# Side-chain variants of a minibinder against a glyoxalase-family protein

The surface covered by this binder is a patch of β-strands bordered by loops, rich in aromatic and aliphatic side chains. It belongs to a glyoxalase/bleomycin resistance protein/dioxygenase superfamily protein from Actinomycetota.

Target sequence: MLKDLRAHATLPATDLARARAFYRDKLGLEPEEETPGGLRYGCNGSTFVVYPGRNAGSGLHTQMGWTVDDIGAEVAGLKARGVEFESYPQMPDFDSGTNIFSPGYMRAAWFRDSEGNMLGLVQFHP

Starting minibinder, 79 residues: SNYESLFAHLPLLIRIYIILSAIRAKGLGEDETINKYIRRARRLGMGEYANYDFIRSVYRIRARNSDPGRVLVKVNELL

The two are predicted to dock like this:
């Protein structure tokens, strides 16, 4: 039954070596498996694959994200590793100092990987 | 909940907010304003959303709502 299976995401990378370096250096992630078809990453039992592809996402939609318990701590930690978060100072409920958008029962922050994929962090019910 | 939809769509909605904040429609007709929105949308990389029908929908929502934040809520409901 699909409900008993783990789903996974796939993200395109124009330069797989550059992507691997970004995920290692900026996000603290090493792949569980390397194949000609891509890099497989595990995060607390979930998985995603970064694969060779020419079409990174448009950046118009969040392609993948992590649900976090403390978005302030996670954003600060990733900034310390050199992640540059998206800045939306004109948006209501956006804090330019933290780069966190907080419109009620949700707090979120966004960044792009080296390949242009739009990734996010989200905390529900903060 | 509607917050999951907002998390997914916010990168696009922000571009719409920038257009609404930067382009003053005072004294302009519908087509002239829509064309200015489209040109800015193209520069912001809105891809297929930089089309006349979608931007006209944004324009018409804007015409009924003076607050850009309210406009974004209603545009999100279209997506």
């Amino acid at each position: 039954m699909l409900k008993d299976l783990r789903a996974h995401a796939t993200l395109p990378a124009t330069d797989l070596a550059r992507a691997r370096a970004f995920y290692r250096d900026k996000l603290g992630l090493e792949p569980e498996e390397e194949t000609p078809g891509g890099l497989r990453y595990g995060c607390n039992g979930s998985t995603f694959v970064v694969y060779p592809g020419r079409n990174a996402g448009s950046g118009l939609h969040t392609q993948m994200g992590w649900t976090v318990d403390d978005i302030g701590a996670e954003v600060a930690g990733l900034k310390a590793r050199g992640v540059e978060f998206e800045s939306y100072p004109q948006m209501p409920d956006f804090d330019s100092g933290t780069n966190i958008f907080s419109p009620g029962y949700m707090r979120a922050a966004w960044f792009r990987d080296s390949e242009g994929n739009m990734l996010g962090l989200v905390q529900f019910h903060p | 909940s509607n917050y999951e939809s907002l998390f997914a769509h916010l990168p696009l909605l922000i571009r719409i907010y920038i257009i609404l904040s930067a382009i003053r429609a005072k004294g302009l007709g519908e087509d002239e304003t829509i064309n200015k929105y489209i040109r800015r949308a193209r520069r912001l990389g809105m891809g297929e959303y930089a089309n006349y029908d979608f931007i006209r929908s944004v324009y018409r929502i804007r015409a009924r709502n003076s607050d850009p934040g309210r406009v974004l809520v209603k545009v999100n409901e279209l997506l």

All structures and effects on binding described here were computed, not measured.

The starting design, the first current lead, approached mainly through helix 1. Its Phe7 lay across the target's strands, while Ala8 and Leu12 formed main-chain hydrogen bonds with the target's Thr62 and Leu60, respectively.

## E4D and G45A

For this mutant, predicted affinity declined. The binder's Glu4 had rested against target Phe124, and its loop residue Gly45 had grazed target Leu60. The mutant could not be placed reliably, leaving no new contacts to explain the loss.

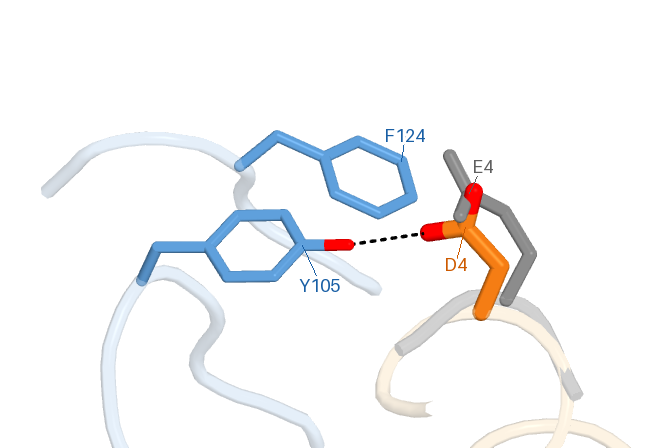
E4D is shown near target Tyr105 and Phe124, with the old side chain gray, the new one orange and target residues blue. These views use one predicted model apiece and draw its polar contacts as dashes; some don't hold up in repeat predictions, and the text doesn't count them.

## L10Q and M46I

These mutations made the design a worse binder in the prediction. Leu10 had touched target Phe101 and Trp110, while Met46 only brushed target Leu60; afterward, no dependable binding mode emerged. Polar glutamine may suit those aromatic rings poorly, although its effect was not isolated.

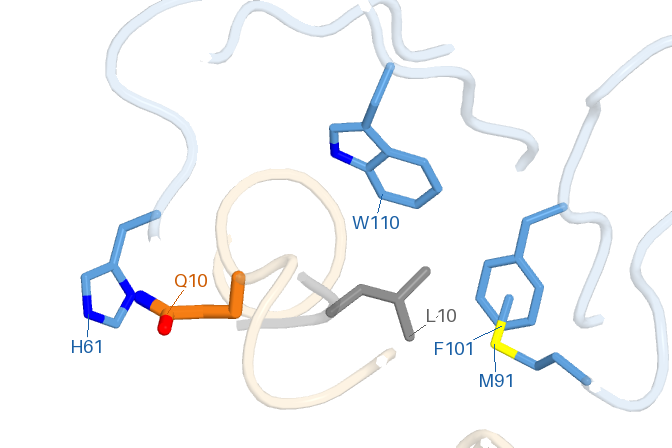
L10Q is shown with target His61, Met91, Phe101 and Trp110.

## M46L

All told, the M46L mutant was predicted to bind about as well as the current lead. Leucine in this binder loop met target Leu60 more fully than methionine had, but the binder's Pro11 lost contact with target His61. The mutation was not kept.

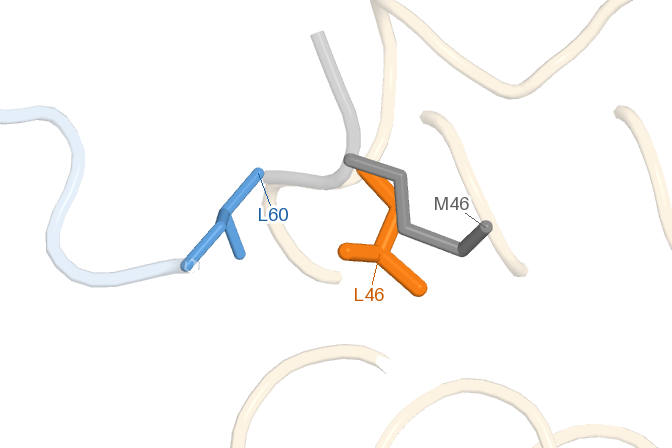
M46L is shown beside target Leu60.

## E4D

Computed affinity following E4D alone turned out essentially unchanged. The shorter aspartate scarcely reached target Phe124, and the binder's Phe7 lost contact with target Met106. This tolerance suggests that the first mutant suffered from G45A or from the combination.

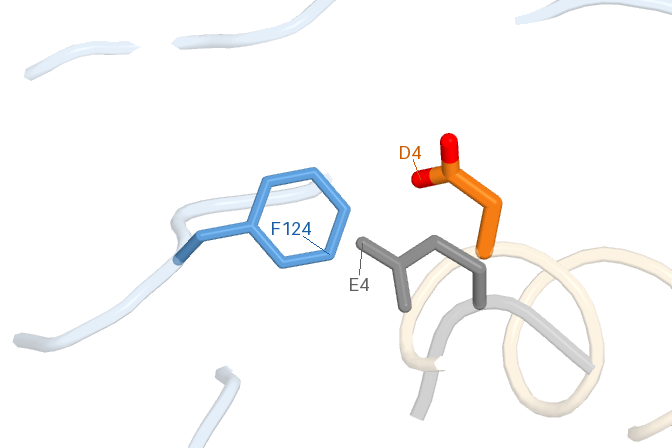
E4D is shown beside target Phe124.

## E4F and G47D

For this pair, predicted affinity held steady. Phenylalanine at binder position 4 lay against target Phe124 as glutamate had, and loop position 47 made no lasting target contact before or after. Pairing aromatic rings brought no evident benefit, and the starting design remained the current lead.

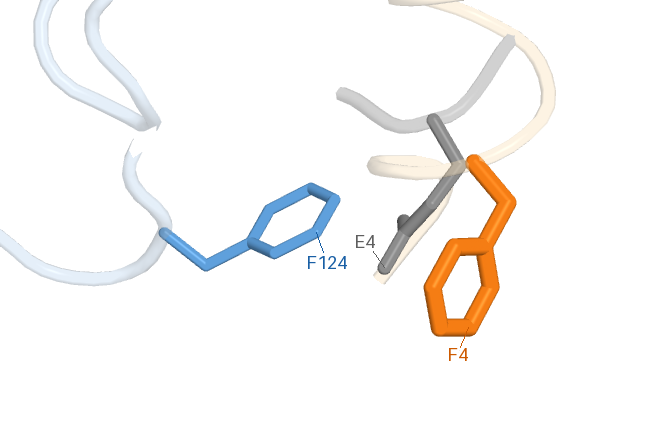
E4F is shown beside target Phe124.

## P11M

P11M worsened the modelled binding. Pro11, in helix 1, had nestled among the target's Leu60, His61 and Trp110, and the mutant had no trustworthy placement. The space may fit a compact proline ring better than a long, flexible side chain.

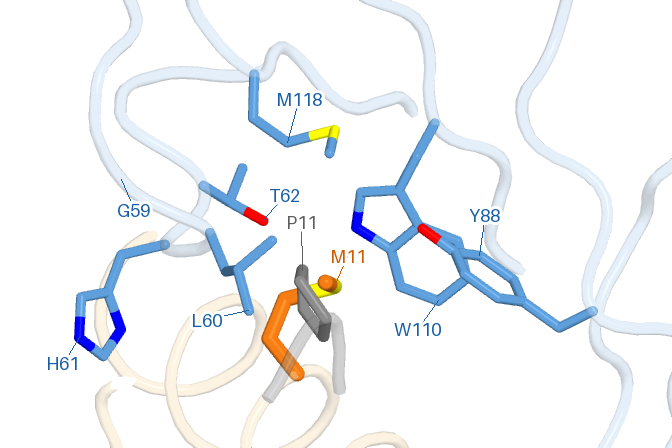
P11M is shown amid target residues including Leu60, His61, Trp110 and Met118.

## F7L and A8N

Overall, this mutant was predicted to bind more weakly. Phe7 had spanned a broad target patch including Ala108, Trp110 and Val122, and both it and Ala8 had hydrogen-bonded through their backbones to target Thr62. The new arrangement was uncertain. Leucine may underfill the patch, or asparagine may crowd the neighboring target loop.

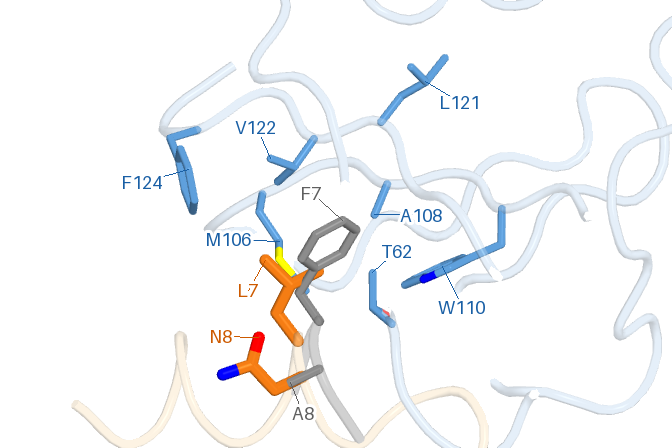
F7L and A8N are shown with target residues including Thr62, Ala108, Trp110 and Val122.

## Y3L and L12V

Predicted affinity following these helix 1 mutations turned out far higher. Tyr3 had contacted target Tyr105, whereas Leu3 also reached Met106 and Phe124. Val12 preserved both the packing and the main-chain hydrogen bond with target Leu60.

Elsewhere, the binder's Ile14 gained target Phe101 and Trp110, and its Arg15 formed a salt bridge with target Glu86, while Pro11 and Arg15 left target Leu60. The smaller side chains may have let the helix settle more snugly, though neither can be credited alone. This mutant became the current lead.

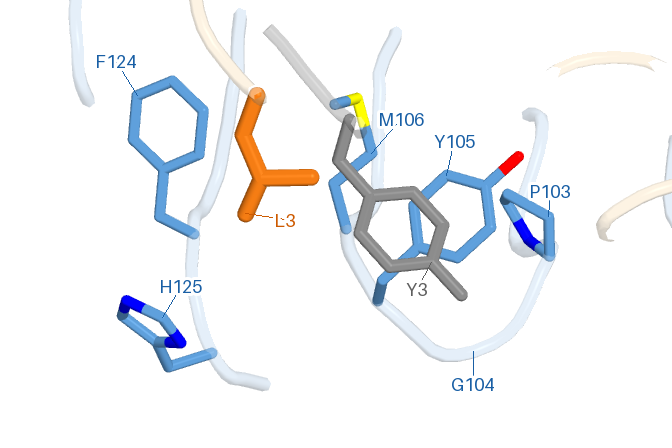
Y3L is shown with target residues including Tyr105, Met106 and Phe124.

## L3K

For the L3K mutant, computed affinity fell sharply. Lysine still touched target Met106 and Phe124, but exchanged packing against Tyr105 for a hydrogen bond to its backbone. The binder's Tyr17 and Ile18 also lost target Pro92 and Tyr88, respectively. The hydrogen bond probably could not repay the cost of putting a charge in hydrophobic surroundings.

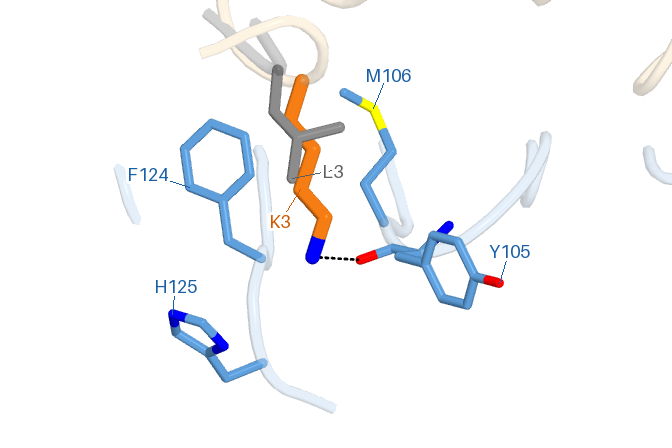
L3K is shown with target Tyr105, Met106, Phe124 and His125.

## E4F and V12I

Together, these mutations made predicted binding much worse. Both positions kept their contacts, but the binder's Pro11, Arg15 and Tyr49 now leaned on target Leu60. Meanwhile its Ile14 lost target Phe101 and Trp110, and its Leu6 lost target Tyr105. Since E4F had been tolerated in another background, the bulkier residue at position 12 is the likelier cause.

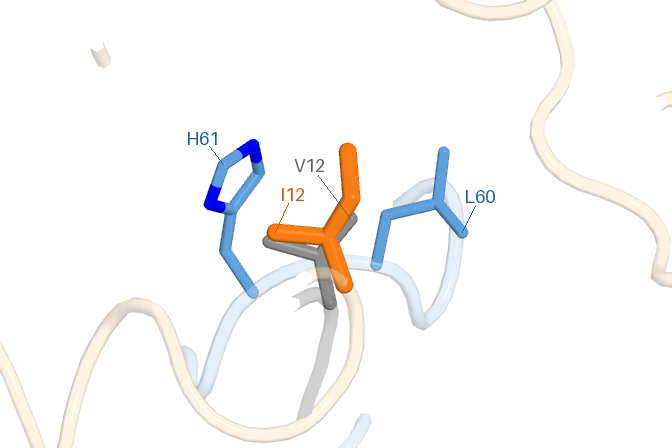
V12I is shown beside target Leu60 and His61.

## A8N and P11M

All told, this mutant was expected to bind far more weakly. Ala8 had shared a main-chain hydrogen bond with target Thr62, and Pro11 had touched target Trp110 and Met118. No convincing complex was obtained. The result agreed with that of P11M alone, leaving asparagine's contribution unresolved.

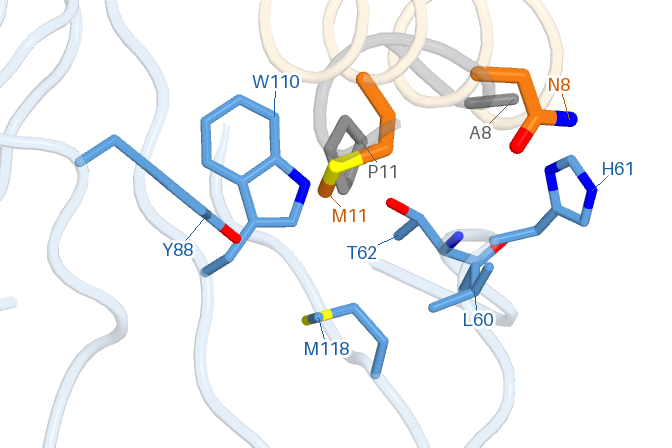
P11M and A8N are shown with target residues including Thr62, Trp110 and Met118.

## I14V

Modelled affinity following I14V turned out much lower. Valine at this helix 1 position retained target Tyr88 and Met91 but no longer reached Phe101 or Trp110. The salt bridge from binder Arg15 to target Glu86 was among the other losses. Isoleucine's extra carbon apparently helped fill the space between the aromatic rings.

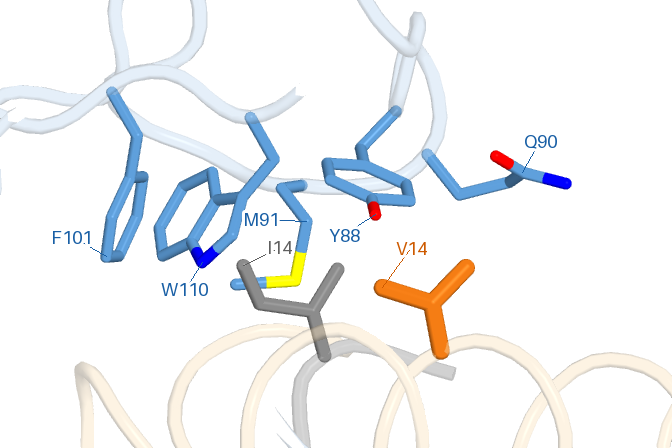
I14V is shown with target Tyr88, Gln90, Met91, Phe101 and Trp110.

## R15K

For the R15K mutant, predicted affinity improved. Lysine, also in helix 1, gave up the salt bridge to target Glu86 and remained near the positive charge of target Arg112. The binder's Pro11 regained target Leu60, while its Phe7 lost target Met106. These contacts do not readily explain the gain. R15K joined Y3L and L12V in the current lead.

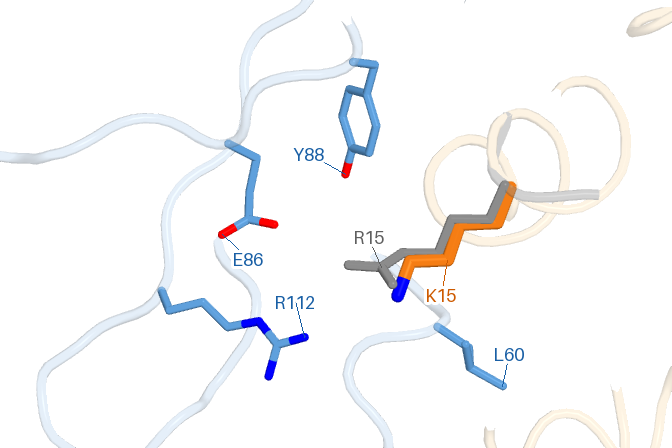
R15K is shown with target Leu60, Glu86, Tyr88 and Arg112.

## A8V and V12L

This pair made the computed binding far worse. The main-chain hydrogen bonds to target Thr62 and Leu60 survived, and the binder's His9 gained a hydrogen bond to target His61. However, its Leu3 lost target Met106, and its Ile14 lost target Phe101 and Trp110. The resemblance to the V12I-containing mutant suggests that bulk at position 12 shifts the helix, although Val8 may have contributed.

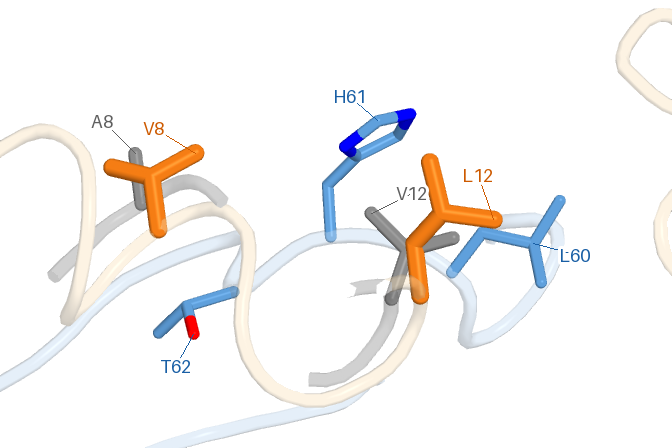
V12L and A8V are shown with target Leu60, His61 and Thr62.

## L3I and L6V

Overall, this mutant was predicted to bind much more weakly. Ile3 kept leucine's partners, but Val6 only skimmed target Tyr105 and Met106, against which Leu6 had rested. Shorter reach may be responsible, or the lower helix propensity of β-branched residues; the mutations were not separated.

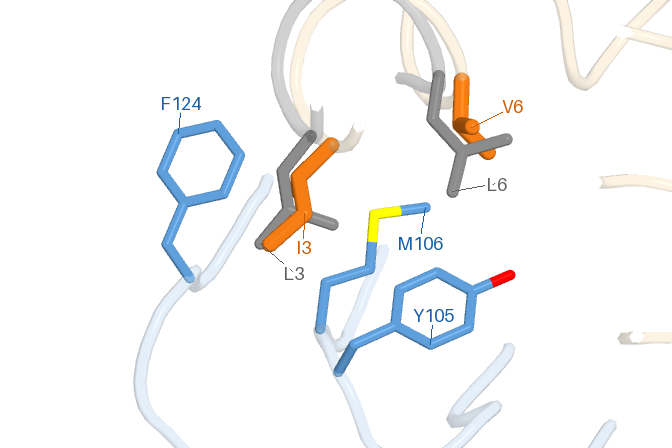
L3I and L6V are shown with target Tyr105, Met106 and Phe124.

## R62M and P68S

Predicted affinity following these mutations turned out about the same. Binder position 62, in helix 3, had no persistent target contact in either form, and Ser68, in helix 4, touched target Pro92 as proline had. Neither mutation was carried forward.

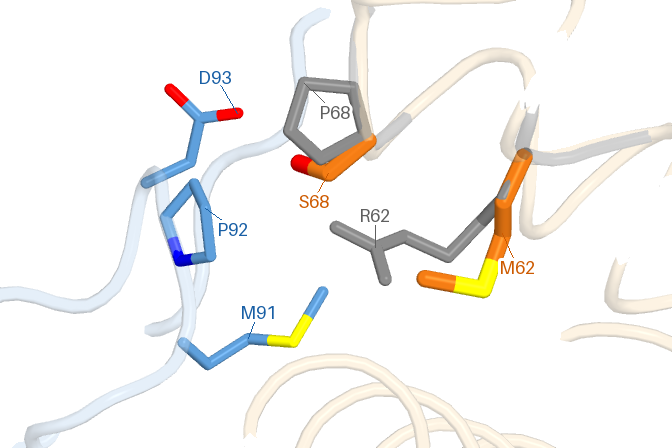
P68S and R62M are shown with target Met91, Pro92 and Asp93.

## P11K and G69F

For this mutant, modelled affinity dropped steeply. Pro11 had sat among target Leu60, His61, Trp110 and Met118, and the backbone of Gly69, in helix 4, had hydrogen-bonded to target Tyr105. The mutant could not be positioned with confidence. Either a buried lysine or a large ring in place of glycine could account for this.

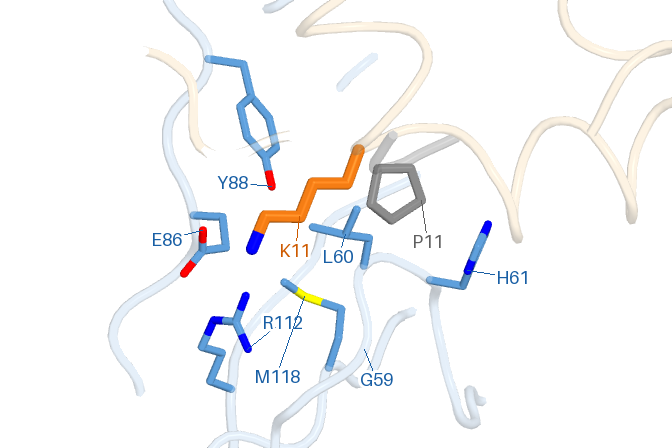
P11K is shown with target residues including Leu60, His61, Arg112 and Met118.

## The final design

The best design carried Y3L, L12V and R15K. It was predicted to bind far better than the start, with a confidently modelled interface.

Final sequence: SNLESLFAHLPVLIKIYIILSAIRAKGLGEDETINKYIRRARRLGMGEYANYDFIRSVYRIRARNSDPGRVLVKVNELL

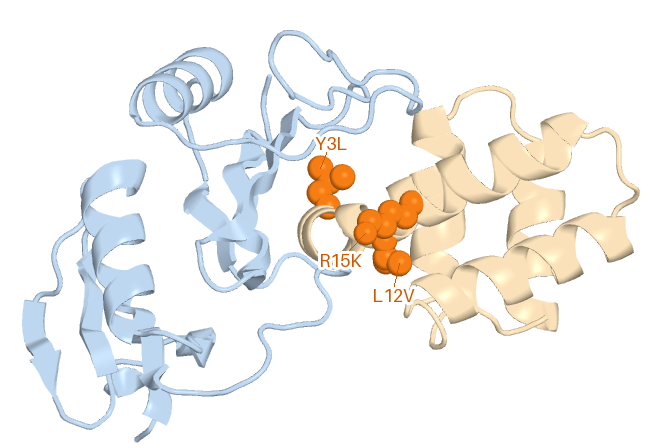
The final complex is shown with the target pale blue, the binder pale orange and the side chains from Y3L, L12V and R15K as orange spheres.

## What this target wants from a binder

The predictions favor a closely fitted hydrophobic face on helix 1. Its center is the binder's aromatic Phe7 over the target's strands, with Leu10 and compact Pro11 against target Trp110. Leucines at binder positions 3 and 6 suit target Tyr105 and Met106, and position 14 needs isoleucine's reach toward target Phe101 and Trp110. Small side chains, Ala8 and Val12, are favored where the binder's backbone bonds to target Thr62 and Leu60. Lysine is preferred to arginine at position 15, for unclear reasons.

Single mutations argue against lysine at binder position 3, methionine at 11 and valine at 14. Paired mutations suggest, less firmly, avoiding extra bulk at 8, 12, 45 and 69, smaller residues at 6 and 7, and polarity at 10. Positions 4, 46, 47, 62 and 68 each accepted a substitution with little predicted effect.